# Nanobody replacements against a Bacteroidales lipocalin-like protein

The target is a lipocalin-like domain-containing protein from Bacteroidales.

Target sequence: MTAKRLFNTILATIALTTLASCEIETSDNGDFDGFWHLERVDTLATGGTLDLSKKRVFWGVQYKLISVRDVDKDKQHGYYLRFKQTSDKIVTHTPYKDNWHQDKGDNGGDHPIDDPKQLAPYGINNLEEEFVKEKLNGGQMILRSKTLRLKFKRF

Starting nanobody, numbered sequentially along the chain: DVQLVESGGGLVQPGGSLRLSCAASGFTISDYTMGWFRQAPGKEREFIGAISRNDGDLYYAVSEKGRFTISRDNSKNTLYLQMNSLRPEDTAVYYCAATDSDTLIVTEEEFDYWGQGTLVTVSS

The two are predicted to dock like this:
Amino acid sequence: MTAKRLFNTILATIALTTLASCEIETSDNGDFDGFWHLERVDTLATGGTLDLSKKRVFWGVQYKLISVRDVDKDKQHGYYLRFKQTSDKIVTHTPYKDNWHQDKGDNGGDHPIDDPKQLAPYGINNLEEEFVKEKLNGGQMILRSKTLRLKFKRF
Amino acid sequence: DVQLVESGGGLVQPGGSLRLSCAASGFTISDYTMGWFRQAPGKEREFIGAISRNDGDLYYAVSEKGRFTISRDNSKNTLYLQMNSLRPEDTAVYYCAATDSDTLIVTEEEFDYWGQGTLVTVSS
């Protein structure tokens, strides 16, 4: 009784910690979670700056996805990407065109994209892109890639 | 044959205004993002602003702060830069450029076609 009971308790504990770890890791984005208005973009190589404060370009972070959208140009759909987050970095990867049933004239569904130029209006220039977190709190986010510094305010 | 030809440069006093033109041939300017750059003596080429292809959205460098206005006339295939409240530090060669990209990277490498430039001198 005691050995079997101890074994069953250990198995249940392992299962709970494994499930909690996976779900927490995949669903807990911390301060990165939420809606971010892209306000300004700096080009690192030249020091050039773009004022996007009057544009409506957003990154929406929820669950395992980043949704990117220009509200005025992407009337129905934008793009979404998966990401990995560490203490100091966000790595975006695996971009898709959001192609829900509105595109059902063809063999529709979300389509992986293989041309990073489609992501360029949102400040992403590679199919896999690393961003250093220069600032991230409840109201502000600054992400730096190899080419750009993106400055956001929480919407 | 794709060509961009800037004109309208010259000598102007501080506080003055100047309108630059960029006549395009060999392509339709509304199919391209059209930009203005400048290069002051001893400095790197600096982005001023752009008008996006098709929808004509305007993008300005933060340093601009409302003194310069970009427009295009599709019927004349011509891009314009209206410069107001000119200052000696605006003295530069001004270039127009074109790209078929929607990138937010504002470097020379992102633009495929360039004019030869027009000199603007702001001096008392």

All structures and binding outcomes here are computational predictions, and none is an experimental measurement.

## L104Y

The first variant puts tyrosine in place of binder L104, a CDR3 leucine that rests against the target's nonpolar V41, L50 and P121. Predicted binding is essentially unchanged, so the starting sequence remains the working design.

The pose shifts. Tyrosine keeps target P121 and reaches K73 but leaves V41 and L50, while binder Y59 picks up target L50, L52 and K73. The larger ring seems to be accommodated by trading some contacts for others.

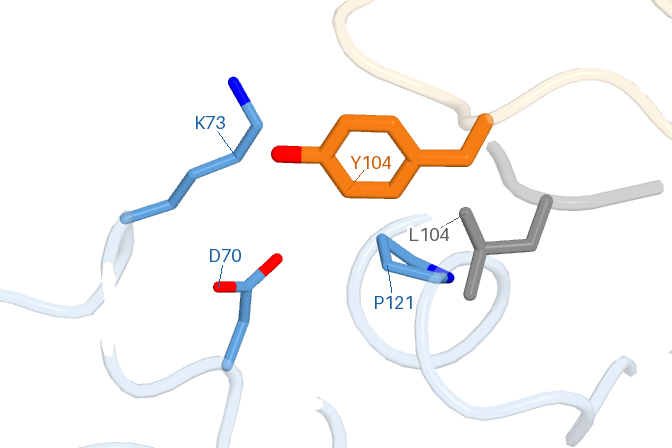
L104Y with target D70, K73 and P121, the old binder overlaid on the new pose (old side chain gray, new one orange, target residues blue). Dashes in these pictures mark polar contacts in a single prediction; the text counts only contacts that most of the models share.

## Y59R

In the binder's CDR2, Y59 lies against target K55, and here it becomes arginine. The variant is a far poorer predicted binder and is dropped.

It cannot be placed reliably on the target, so there are no new contacts to read. One plausible cause is repulsion between arginine and the target's nearby lysines, K55 and K73.

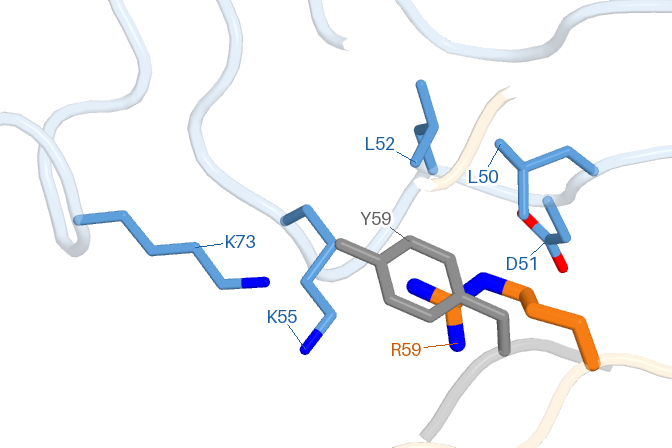
Y59R with target L50, D51, L52, K55 and K73.

## D57S

Binder D57, also in CDR2, touches target K73 and forms a salt bridge with it. With serine in its place, the variant ranks far lower, and aspartate stays.

The modelled complex becomes uncertain. Serine is short and neutral, so it probably gives up the charge pairing without reaching a substitute partner.

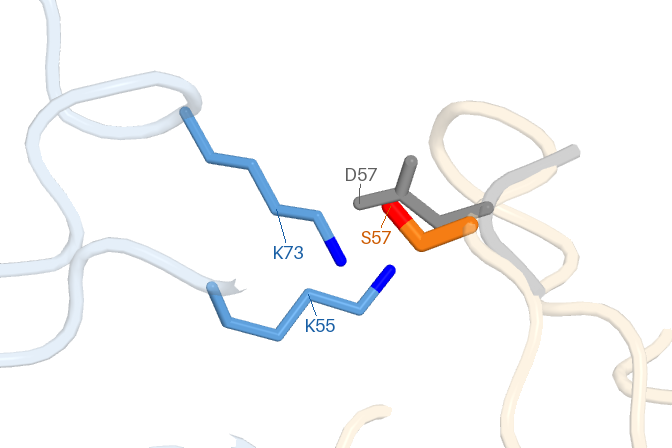
D57S overlaid on the earlier pose, with target K55 and K73.

## T103P

Proline replaces T103, a binder CDR3 residue that only grazes target A120 and N125. The variant ranks about level with the working design and is not adopted.

Proline makes no lasting contact with the target. Elsewhere, binder Y59 and T107 gain packing, while a backbone hydrogen bond between binder V62 and target T49 is lost. Position 103 appears peripheral enough to accept a more rigid backbone.

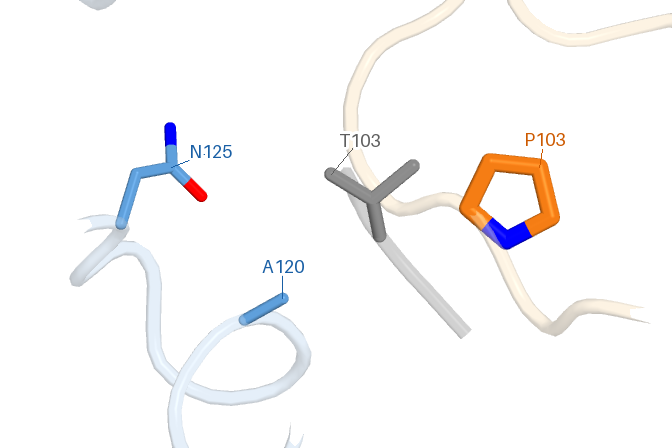
T103P with target A120 and N125.

## I105D

Binder I105 in CDR3 sits against target T147 and L148, and this replacement swaps its hydrocarbon side chain for a charged aspartate. Predicted binding stays about the same, and isoleucine is retained.

Aspartate still touches target L148 but not T147. Its neighbour V106 loses target G48 and L50, while binder Y59 gains L50 and L52. Tolerance of a charge suggests that position 105 is partly exposed to water.

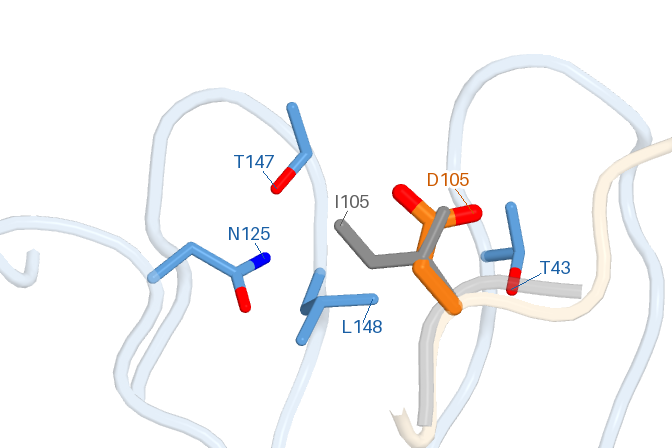
I105D with target T43, N125, T147 and L148.

## D57Q

Glutamine now takes the place of binder D57, the salt-bridge partner of target K73. In silico, the variant performs about as well as the working design, which stays as it is.

The salt bridge disappears, but glutamine forms a hydrogen bond to target K55, and binder Y59 gains contact with target L52. The amide's reach may supply compensation that serine could not. A negative charge is therefore not strictly required here in this background.

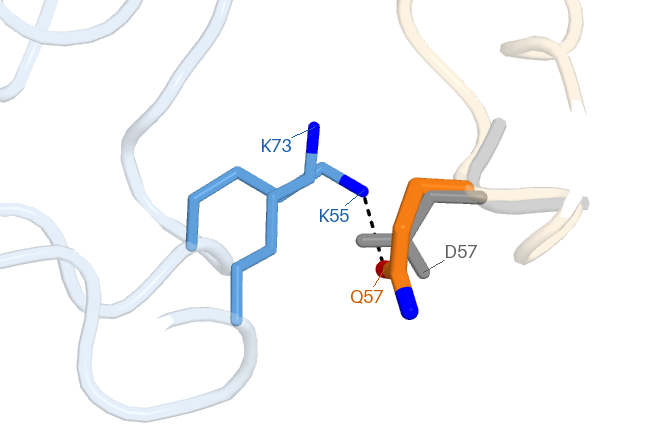
D57Q with target K55 and K73.

## V106Y

Binder V106 in CDR3 contacts target G48 and L50, and its backbone hydrogen-bonds to target T43. Changing it to tyrosine makes no real difference to predicted binding, so valine remains.

Tyrosine keeps only the L50 contact, and binder L104 loses target V41. There seems to be room for a ring, though the contacts do not explain why these losses cost so little.

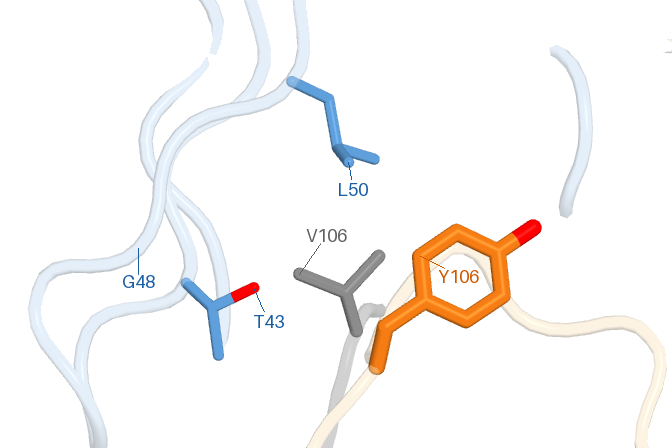
V106Y with target T43, G48 and L50.

## Y59E

This variant places glutamate at binder position 59, where tyrosine leans on target K55. Predicted binding is sharply reduced, and the replacement is discarded.

No dependable binding arrangement emerges. Since arginine and glutamate both fare badly, repulsion from lysines cannot be the whole explanation. A long, charged side chain of either sign may be unsuitable beside the target's nonpolar L50 and L52.

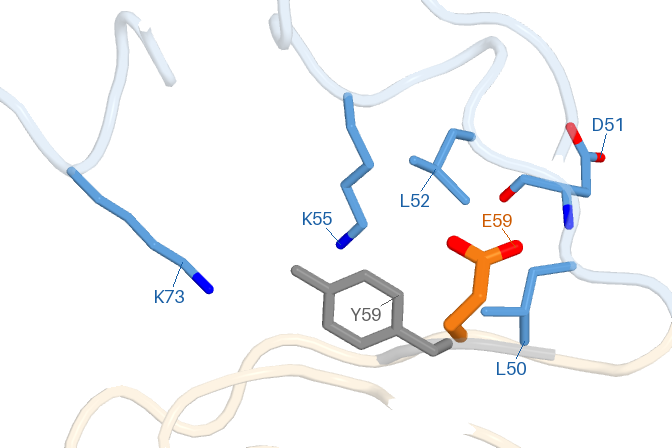
Y59E overlaid on the earlier pose, with target L50, D51, L52, K55 and K73.

## S101E

Binder S101, a CDR3 residue with no persistent target contact, becomes glutamate. The variant outperforms the starting sequence in silico and becomes the working design, so S101E is carried forward.

Glutamate forms a salt bridge with K117 on a target helix. Binder Y59 also gains target L52, while binder V62 loses its backbone-to-backbone bond with target T49. The likely benefit is that a longer, acidic side chain reaches a positive charge that serine left unused.

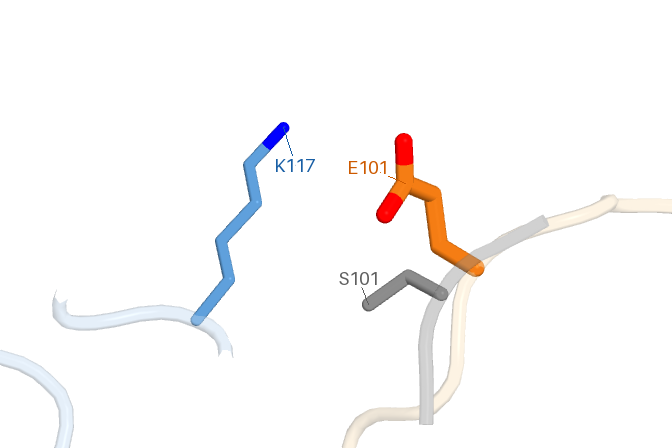
S101E with target K117.

## D57A

In the new working design, binder D57 touches target K55 and forms salt bridges with both K55 and K73. Trimming it to alanine gives a variant expected to be a much weaker binder, and it is set aside.

Its position on the target is unresolved. A methyl group offers neither charge nor hydrogen bonding, which probably leaves the lysines without a useful partner at this position.

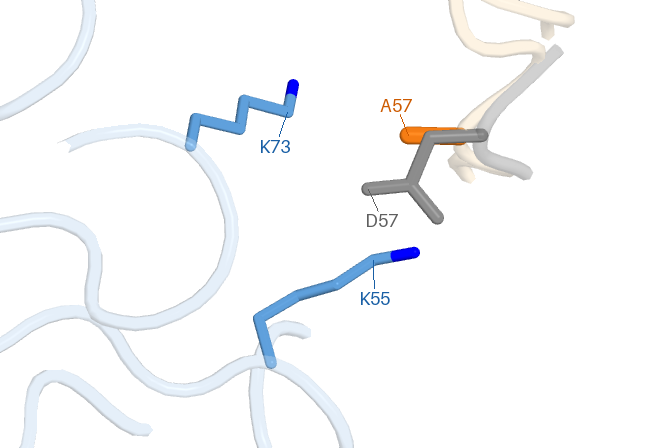
D57A overlaid on the earlier pose, with target K55 and K73.

## I105L

Binder I105, which now contacts only target L148, is exchanged for its isomer leucine. This variant underperforms in silico, so isoleucine stays.

Leucine touches target T43, T147 and L148, and binder D55 gains contact with target K73. The hydrogen bonding between binder V62 and target T49 also rearranges. These contacts do not explain the decline, especially as aspartate was tolerated here earlier. Touching more of the target need not improve a prediction.

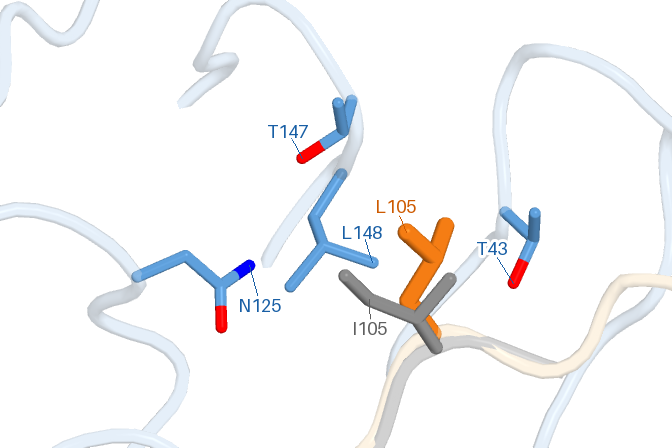
I105L with target T43, N125, T147 and L148.

## D57E

Glutamate preserves the charge that binder D57 presents to target K55 and K73, while lengthening the side chain by a methylene group. The variant ranks far below the working design and is not kept.

The prediction yields no trustworthy pose. Charge alone is evidently insufficient, and the longer acid may sit badly among the lysines or approach target D72. That could also explain why glutamine, similar in length but neutral, was tolerated, although it was tested before S101E.

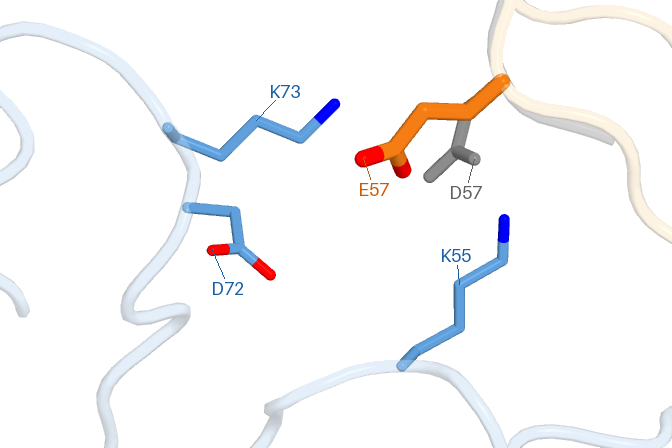
D57E with target K55, D72 and K73.

## T107L

Binder T107 in CDR3 rests on target T46 and is changed to the larger, nonpolar leucine. Predicted binding is about unchanged, and the working design keeps threonine.

Leucine contacts target T43 instead, and the pose shifts. Binder I105 moves onto target L50 and P121, binder L104 leaves target V41 and L50, and binder V106 loses its backbone bond to target T43. The gains and losses apparently cancel.

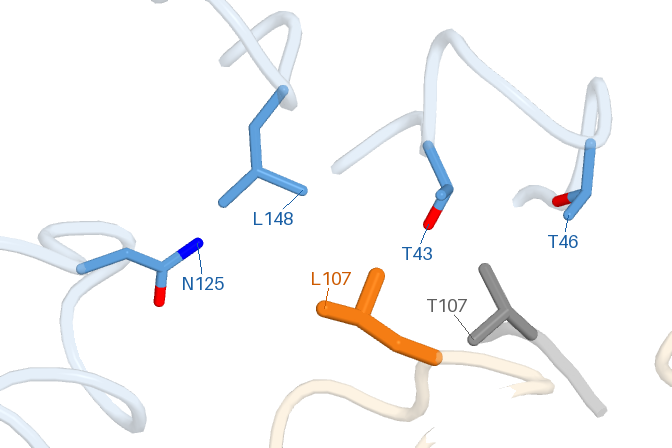
T107L with target T43, T46, N125 and L148.

## V106I

In the working design, binder V106 touches target L50, and its backbone hydrogen-bonds to target T43 and T46. Enlarging it to isoleucine gives a comparable predicted binder, which is not carried forward.

Isoleucine keeps the L50 contact and the T43 bond but loses the T46 bond, while binder D55, V62 and I105 gain contacts. Together with the tyrosine result, this suggests some freedom in side-chain size here.

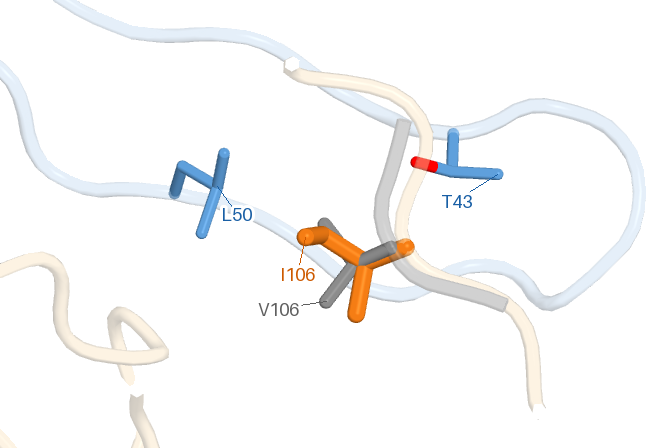
V106I with target T43 and L50.

## D57T

Threonine, a branched residue with a hydroxyl group, replaces binder D57 and its salt bridges to target K55 and K73. The variant underperforms by a wide margin in silico, and aspartate is retained.

No well-defined complex is predicted. Like serine and alanine, threonine probably lacks both the charge of aspartate and the reach of glutamine.

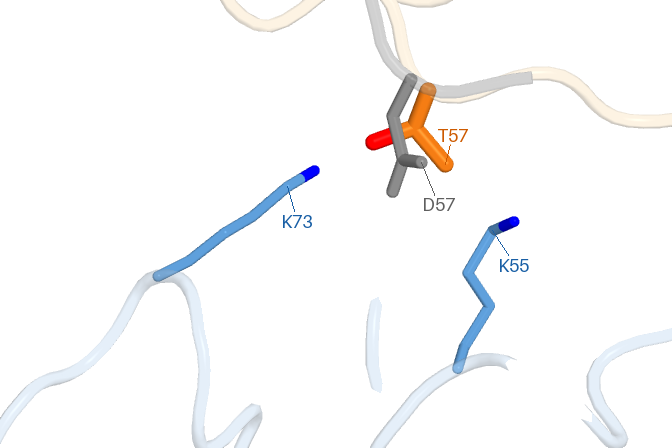
D57T with target K55 and K73.

## Y59N

Binder Y59 now lies against target L52 and K55 and hydrogen-bonds to target K73. This variant substitutes the smaller, neutral asparagine. Predicted binding is greatly improved, and the variant becomes the working design.

The pose shifts, with asparagine settling against the target strand at G48, T49 and L50 and hydrogen-bonding to the T49 backbone. Binder framework residue F47 moves from target L50 to T46 and G48. Binder D55 gains a salt bridge to target K55, while binder D57 loses its bridge to target K73.

A compact amide probably lets CDR2 fit closely along the strand and satisfy its backbone, without the cost of burying a charge that arginine or glutamate would bring. The gain may reflect the whole rearrangement as much as the new hydrogen bond.

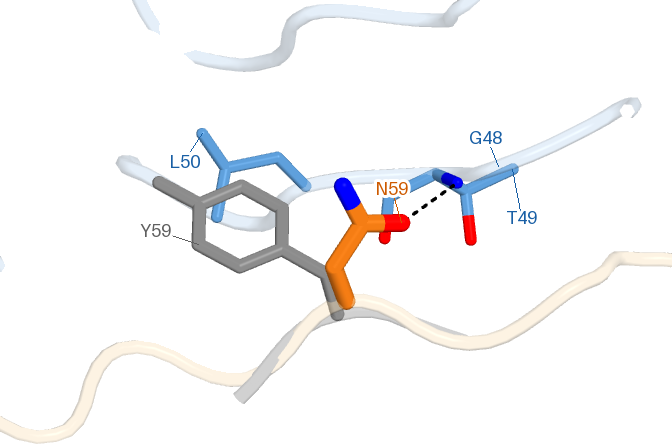
Y59N with target G48, T49 and L50, the old binder overlaid on the new pose.

## Y59N+S101E

The best design overall carries Y59N+S101E. It ranks far higher than the starting nanobody, and its interface is predicted with confidence.

Final sequence: DVQLVESGGGLVQPGGSLRLSCAASGFTISDYTMGWFRQAPGKEREFIGAISRNDGDLNYAVSEKGRFTISRDNSKNTLYLQMNSLRPEDTAVYYCAATDEDTLIVTEEEFDYWGQGTLVTVSS

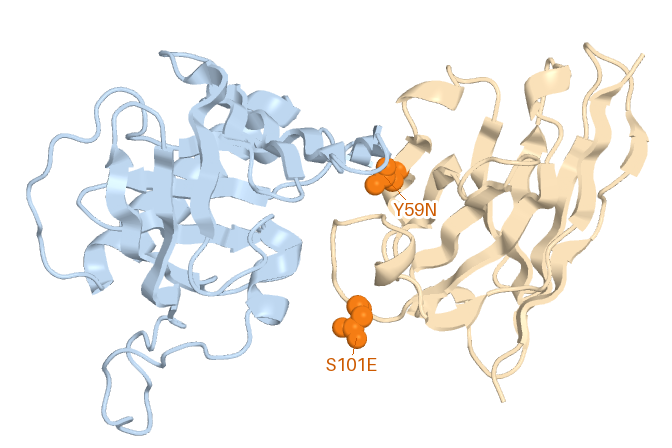
The final complex, with the target pale blue, the binder pale orange and the side chains of Y59N+S101E as orange spheres.

## What this target wants from a binder

The predictions favor a binder that runs along the target's backbone from G47 to D51. In the final model, binder L58, Y60 and V62 make backbone-to-backbone hydrogen bonds with target D51, T49 and G47, respectively. Within that stretch, binder position 59 does best with the small, neutral amide of asparagine, and arginine and glutamate are best avoided.

They also favor well-placed acids opposite the target's lysines: binder D55 with K55 and K73, D57 with K55, and E101 with K117. Position 57 is particularly selective. Only glutamine matches aspartate among the replacements tried, while serine, alanine, threonine and even glutamate sharply reduce predicted binding.

In CDR3, the favored design keeps nonpolar L104 against target V41, L50 and P121, and I105 against target N125, T147 and L148. The backbone of binder V106 bonds to target T43 and T46, and binder T107 rests against T46. Positions 103 to 107 tolerate varied replacements, but none of those tried improves predicted binding, and leucine at 105 reduces it.